Mutations in a nanobody designed against glycine cleavage system H protein

The target was the glycine cleavage system H protein of Aromatoleum aromaticum: MSNVPAELKYTKSHEWIRVEADGSLTIGVTDHAQEALGDVVFLELPEAGRQLAAGEACAVIESVKAASDIYAPVDGEVIASNQDAVDAPESVNADAYAAWLFKLKPANAGDVAALLDAQGYQAEIANA

The starting nanobody, numbered sequentially along its chain, was: QVQLQESGGGLVQPGGSLRLSCAASGFTSSIHRASWVRQAPGEGREWVSSIIIRGGSIYYDDSVKGRFTIARDNVKNTLYLLMDSLKSDDTAVYYCTTVTRDRITGRLVDVWGQGTQVTVSS

Structure prediction before any mutation:
């Protein structure tokens, strides 16, 4: 059973979201996603300043066996991407929740309320 | 937009060899990576090998490493799987699959061929 931290928000497309004290969002892929992908070999992350719409494909994660889009969880502006993860993509396999990928400033602070909590995400991956 | 057609499957004795081909047509410049995936009767699909077009990186599942070789001919837009030292548990339908970026949605999509049967039987 994949690790699903209780304090995070989640998407059905297997992103985790940490809501920071200043209202910004830190985003990565879940432990479930990294298990399904296998050995991660490449990341392409969005540039700071890019405006994203909710559900927009904004990053790419590739493993030895698969390639997947990473989707924006809410409308917002990219404020940072994690170059350390790009330089060492296997860090996603080592600890998916430490290997953050990019950060957003959400266009509307309330949009995060519609994201899944840990229980909702556990139900989502159990029904898959 | 991209269409894939496998060929080269057949019946072979254990220890034998086969070369599978996958001819790609349509908007082939959109292909990001290509793979072979197999499915034995009554089982799920099993990844065999991949080639990433950017950089040319090649990966194999441990069960085929040293026996199978993936190769690509850019001029013919054809992917190959050279299979040597075949074993009975290599019996499966072999699918060629590619990842492309859909022009309309902007999302990565998998395109699959119809498969070619490989049977390894003594």
């Amino acid at each position: 059973m994949s690790n699903v931290p209780a304090e995070l928000k989640y998407t059905k497309s297997h992103e985790w979201i940490r809501v920071e004290a200043d209202g910004s969002l830190t985003i990565g892929v879940t432990d479930h996603a990294q298990e399904a992908l296998g050995d991660v070999v490449f990341l392409e992350l969005p540039e700071a300043g890019r405006q994203l719409a909710a559900g927009e494909a904004c990053a790419v994660i590739e493993s030895v066996k698969a390639a997947s889009d990473i989707y924006a969880p809410v409308d917002g502006e990219v404020i940072a991407s994690n170059q350390d993860a790009v330089d060492a993509p296997e860090s996603v396999n080592a600890d998916a929740y430490a290997a953050w990928l990019f950060k957003l400033k959400p266009a509307n602070a309330g949009d995060v309320a519609a994201l899944l909590d840990a229980q909702g995400y556990q139900a989502e991956i159990a029904n898959a | 937009q991209v269409q894939l057609q496998e060929s080269g499957g057949g019946l072979v004795q254990p220890g034998g060899s086969l070369r599978l081909s996958c001819a790609a047509s349509g908007f082939t410049s959109s292909i990001h990576r290509a793979s072979w995936v197999r499915q034995a009767p009554g089982e799920g699909r099993e990844w065999v090998s991949s080639i990433i077009i950017r950089g040319g990186s090649i990966y194999y599942d441990d069960s085929v490493k040293g026996r199978f070789t993936i190769a690509r001919d850019n001029v013919k837009n054809t992917l190959y799987l050279l299979m040597d030292s075949l074993k009975s548990d290599d019996t499966a339908v072999y699918y060629c699959t590619t990842v492309t970026r859909d022009r309309i949605t902007g999302r990565l999509v998998d395109v699959w061929g119809q498969g070619t049967q490989v049977t390894v039987s003594s």

All structures and binding effects described here were computed, and none was measured.

1. The first mutant was R33N+I52V+G106P+L108N, and its predicted binding was far worse. In the starting template, R33 of CDR1 formed a salt bridge with target E62 and hydrogen bonds to the target backbone at S63, V64 and A66, while L108 of CDR3 lay along target A67, S68 and D69. The mutant could not be placed reliably. Losing these anchors was a plausible cause, although no mutation was tested alone.

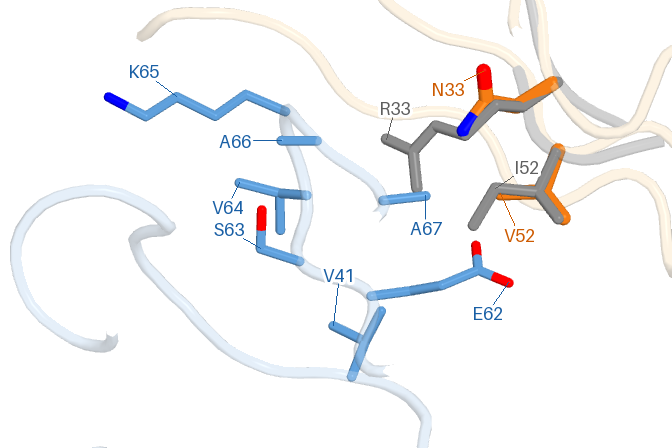
R33N and I52V overlaid on the template's pose near target E62 to A67, with old side chains gray, new ones orange and target residues blue. Here and below, any dashes link polar atoms that lie close in one sampled model; the text follows the consensus of the predictions, so the two can differ.

2. Following I53S, the nanobody was predicted to bind more strongly, and this mutant became the template. Neither side chain at this CDR2 position made steady contact with the target. Elsewhere, binder V99 settled against target A67, and binder R33 lost its hydrogen bond to target A66. These shifts did not clearly explain the gain.

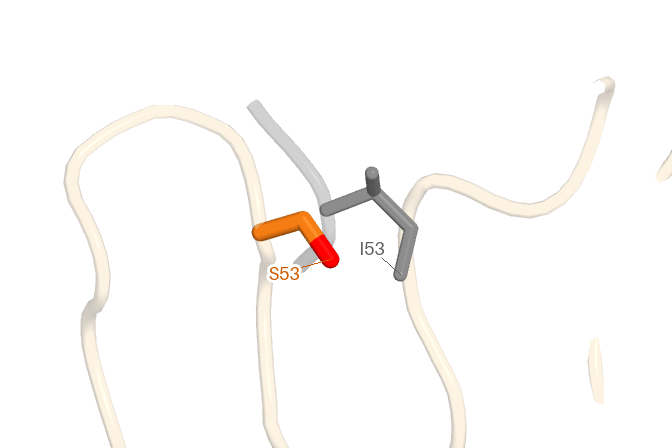
I53S, with no target residue near enough to be drawn.

3. Following R33H+S35D+G106M+R107H, the modelled complex showed severely impaired binding. Binder H33 kept the hydrogen bonds to target S63 and V64 but lacked the salt bridge to target E62, which also lost its bond to binder H32. In CDR3, H107 still touched target Y71 but no longer bonded to the backbone of target G55. Histidine, shorter than arginine and mostly neutral, appeared to be an incomplete substitute at either site.

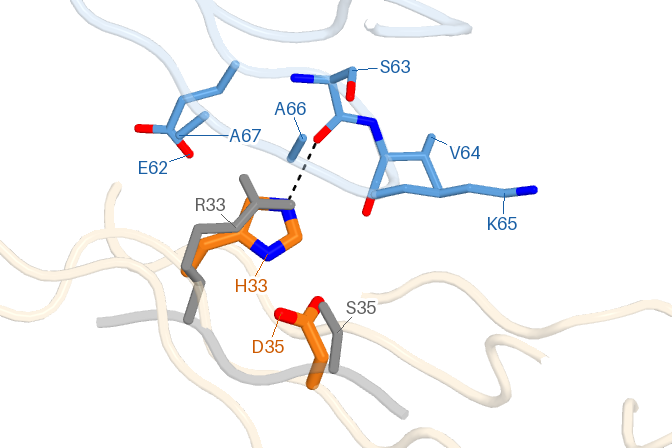
R33H and S35D beside target residues E62 to A67.

4. For I52L+V99A, the predicted consequence was weaker binding. L52 in CDR2 rested against target E62, which isoleucine had only grazed, and the smaller A99 gave up most of the contact with target A67. Binder H32 also lost its hydrogen bond to E62, so the target carboxylate may have traded a polar partner for a less suitable nonpolar one.

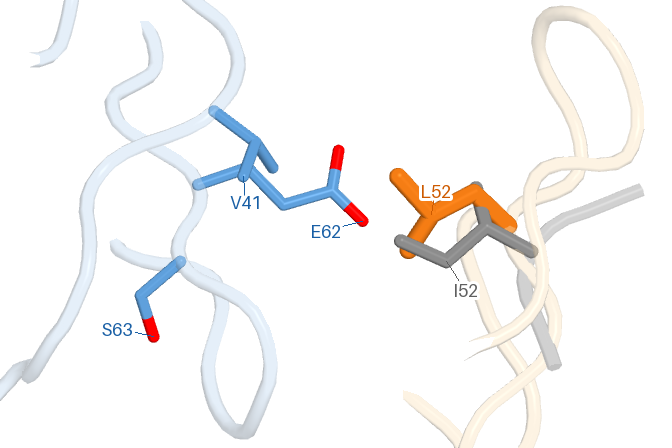
I52L beside target V41, E62 and S63.

5. Following R33I+L108I, the nanobody was predicted to bind far more weakly. Binder I33 lay against target K65 and A66 but could make none of arginine's polar bonds. Binder I108 lost the contact with target V60 and the backbone hydrogen bond to target D69. The links from binder H32 to target E62 and from binder R107 to target Y71 also disappeared, suggesting a general loosening.

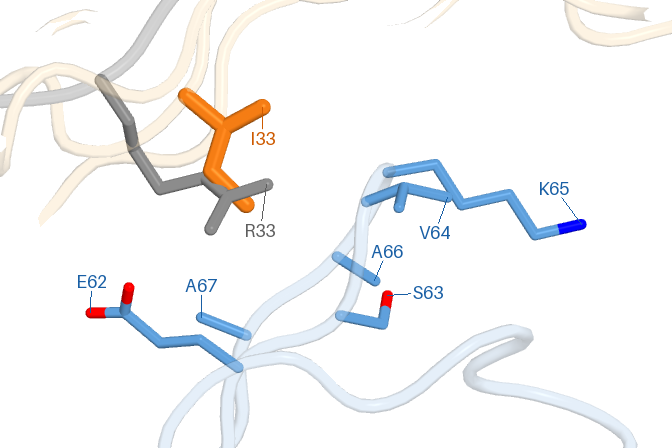
R33I beside target residues E62 to A67.

6. Following H32Y+R54L, the complex showed greatly impaired binding in the prediction. Y32 in CDR1 pressed against target V60 and E62 in place of histidine's hydrogen bond, and L54 in CDR2 lost a faint contact with target F42. Binder R33, although unchanged, lost its bonds to target E62, S63 and V64. The larger ring may have disturbed its arginine neighbour, but its effect was not isolated.

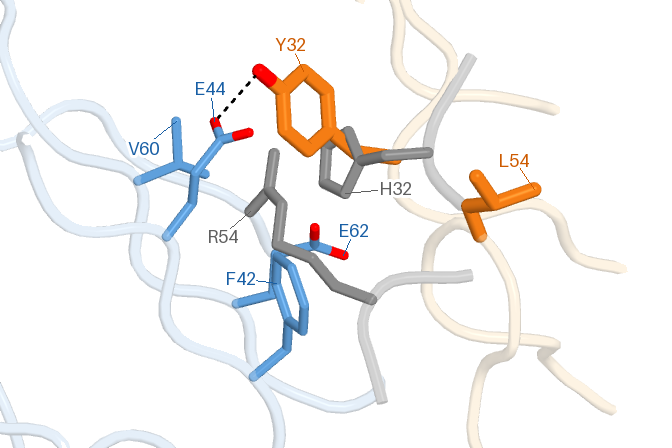
H32Y and R54L near target F42, E44, V60 and E62, with the template overlaid on the mutant's pose.

7. With H32Y+G106R+R107G+L108V, computed binding worsened greatly, and no dependable arrangement of the complex emerged. In the template, binder R107 reached target G55 and Y71, and binder L108 covered target V60 and A67 to D69. Glycine and valine presumably left less of CDR3 to fill that surface, though the other mutations could have contributed.

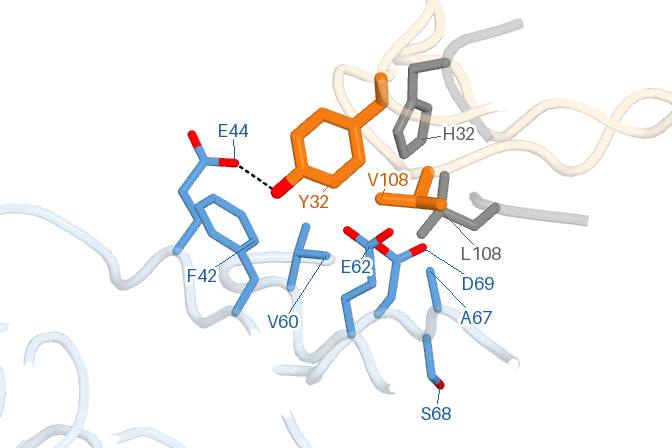
L108V and H32Y near target V60, E62 and A67 to D69.

8. Following I52Y+R54H, the nanobody was expected to bind much more weakly. Both CDR2 residues had made only glancing contacts, I52 with target V41, E62 and S63, and R54 with target F42. The mutant had no reliable pose, so crowding by the tyrosine remained a conjecture.

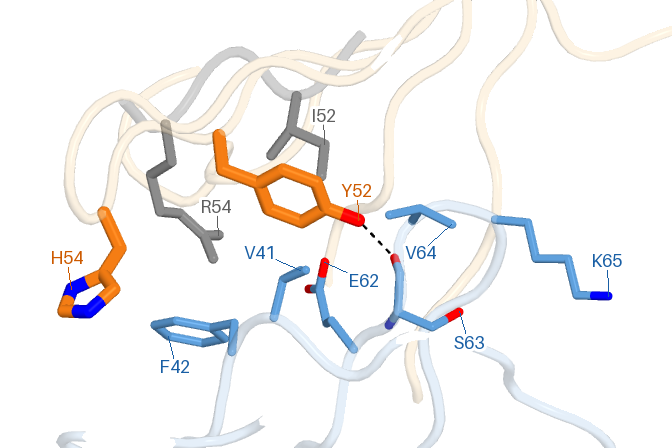
I52Y and R54H near target V41, F42 and E62 to K65.

9. Following R33I+I52L+V99A+L108I, the modelled complex showed improved binding, and all four mutations entered the template. Binder I33 met target A66 and A67, and binder L52 met target V64. Binder I108 kept leucine's contacts, including the backbone hydrogen bond to target D69, while binder Y59 left target V41.
The mutant combined mutants 4 and 5, each unfavorable alone, so the effect of either pair depended on the other. The reshaped nonpolar side chains probably fitted together well enough to offset the loss of the R33 salt bridge.

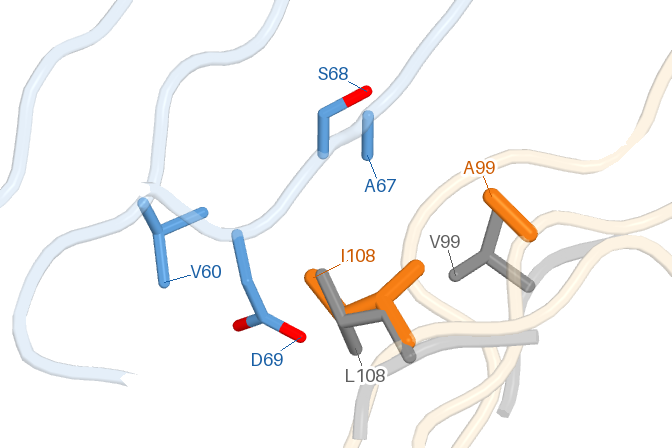
L108I and V99A beside target V60, A67, S68 and D69.

10. The predicted consequence of R107L was poorer binding. Arginine had rested on target Y71 and donated a hydrogen bond to the backbone of target G55, whereas leucine only brushed target A57, D69 and Y71. Binder W47 also lost contact with target V64. The site appeared to reward arginine's reach and polar tip over simple hydrophobicity.

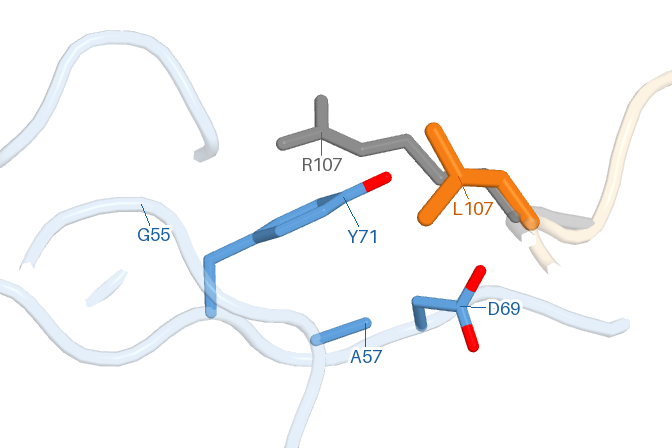
R107L among target G55, A57, D69 and Y71.

11. Following Y59T, the nanobody was predicted to bind more weakly. T59 in CDR2 still touched target V64 and gained a hydrogen bond to its backbone. However, binder S50 lost its own bond to that backbone, and framework W47 lost contact with the same valine. The new bond thus seemed to be an exchange that cost some packing.

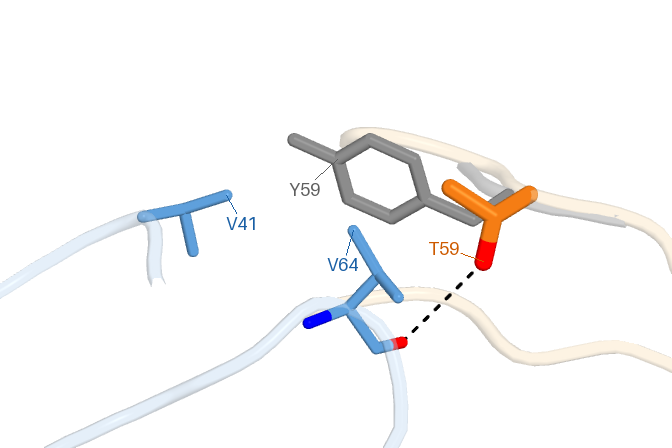
Y59T beside target V41 and V64.

12. Following L52N+R54S+R101F+R107K, the complex showed severely impaired computed binding and had no trustworthy geometry. In the template, binder L52 and R54 had touched target V64 and F42, respectively, and R101 of CDR3 had formed a salt bridge with target D69. Phenylalanine could not supply that charge, but the loss could not be assigned to any one mutation.

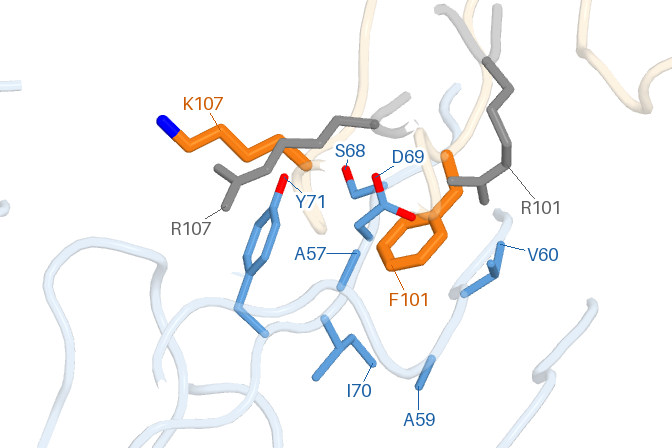
R101F and R107K overlaid on the template's pose near target V60, D69 and Y71.

13. For Y59M, predicted binding fell steeply. Methionine kept the contact with target V64, and binder I33 gained one with target K65, but binder W47 again parted from the valine. A flexible chain may have supported this cluster less well than a rigid aromatic ring.

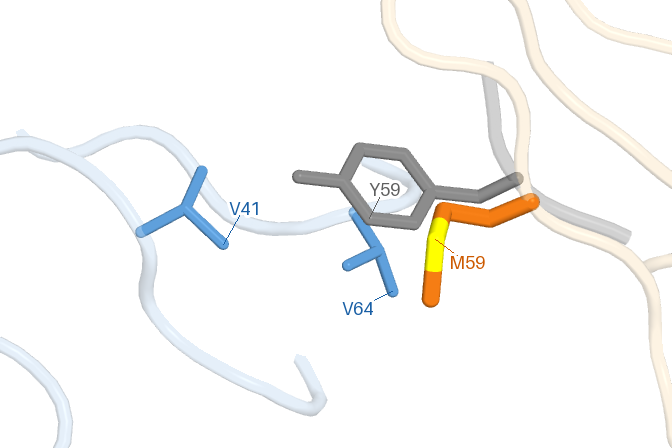
Y59M beside target V41 and V64.

14. Following S50T+R107K, the nanobody was expected to bind less strongly. T50 in CDR2 kept the hydrogen bond to target V64 and added packing there, and binder Y59 regained target V41. However, binder L52 lost target V64, and binder I33 lost target A67. Binder K107 stayed on target Y71 without bonding to target G55, a loss shared with R107L. Either mutation could have been responsible.

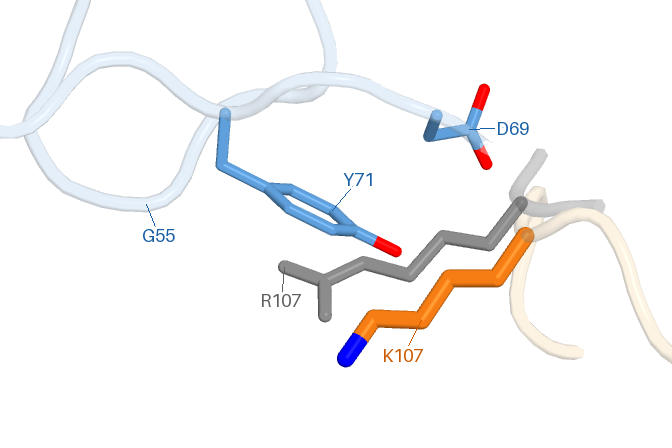
R107K beside target G55, D69 and Y71.

15. Following I108N, the modelled complex showed greatly impaired binding, and the nanobody could not be positioned with confidence. Isoleucine had covered target V60 and A67 to D69 while its backbone bonded to D69. This single mutation suggested that a polar amide was a poor replacement for a hydrocarbon side chain against these target strands.

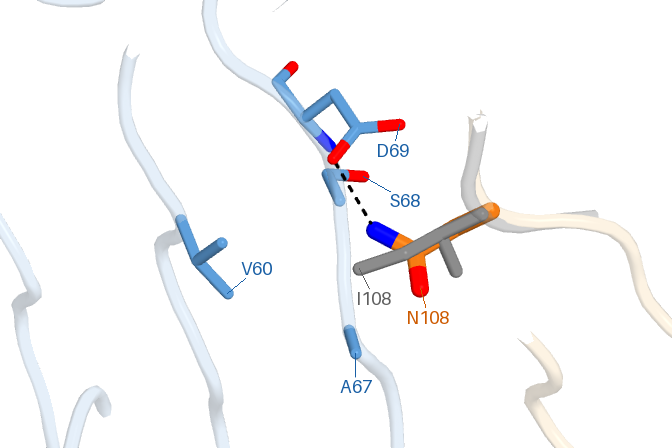
I108N near target V60, A67, S68 and D69.

16. With H32Y+T100V, predicted binding improved, and the mutant became the template. Binder Y32 exchanged the hydrogen bond to target E62 for packing against target V60 and A67, while binder I33 shifted from target A67 to K65. Binder position 100 made no steady contact before or after, although an indirect effect remained possible. H32Y had also appeared in mutants 6 and 7, beside R33. The ring may have fitted better beside isoleucine, but the accompanying mutations differed too.

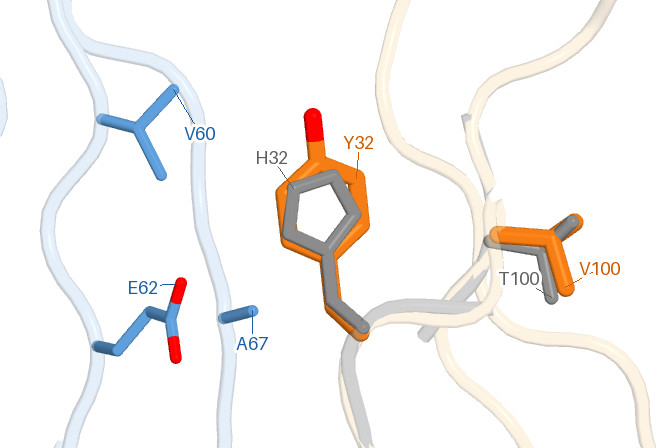
H32Y and T100V with target V60, E62 and A67.

17. Following Y59V, the nanobody was predicted to bind far more weakly. Valine still touched target V64, and the contacts did not explain the decline. Together with the threonine and methionine mutants, it suggested that tyrosine's size or ring shape mattered here.

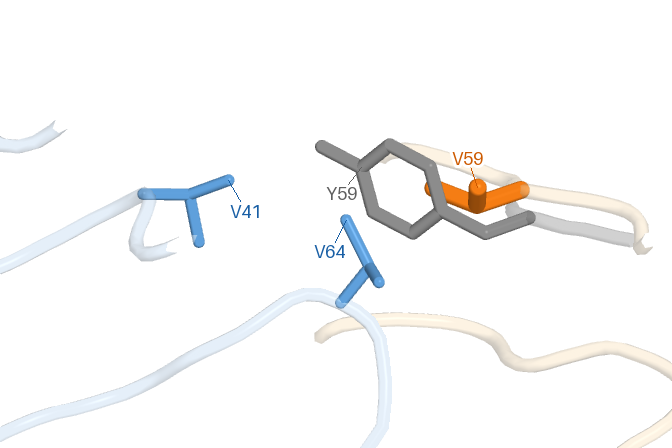
Y59V beside target V41 and V64.

The best design was mutant 16, which carried H32Y+R33I+I52L+I53S+V99A+T100V+L108I. Its interface was modelled with confidence, and its predicted binding was far better than that of the starting nanobody. Its sequence was: QVQLQESGGGLVQPGGSLRLSCAASGFTSSIYIASWVRQAPGEGREWVSSILSRGGSIYYDDSVKGRFTIARDNVKNTLYLLMDSLKSDDTAVYYCTTAVRDRITGRIVDVWGQGTQVTVSS

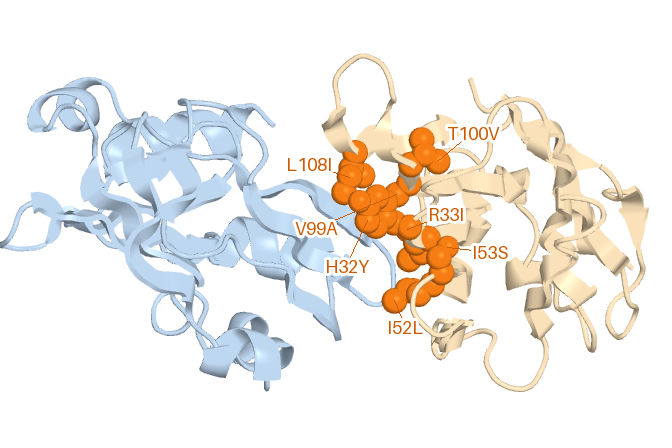
The final complex, with the target pale blue, the binder pale orange and side chains that differ from the start shown as orange spheres.

The predictions favored a binder that covered the target's small nonpolar residues closely. Binder Y32 and I108 lay over target V60 and A67, with I108 also making a backbone hydrogen bond to target D69, and binder I33 met target K65 and A66. Binder W47, L52 and Y59 gathered around target V64, whose backbone was bonded by the small, polar S50 of the binder. Arginines supplied the remaining polar links: binder R54 paired with target E62 and rested on F42, binder R101 paired with target D69, and binder R107 spanned target G55 and Y71.

The predictions disfavored nonaromatic replacements for binder Y59, a polar amide at 108, and replacements for R107 that gave up the bond to target G55. They favored I33, L52, A99 and I108 as a set, and disfavored either tested pair without the other.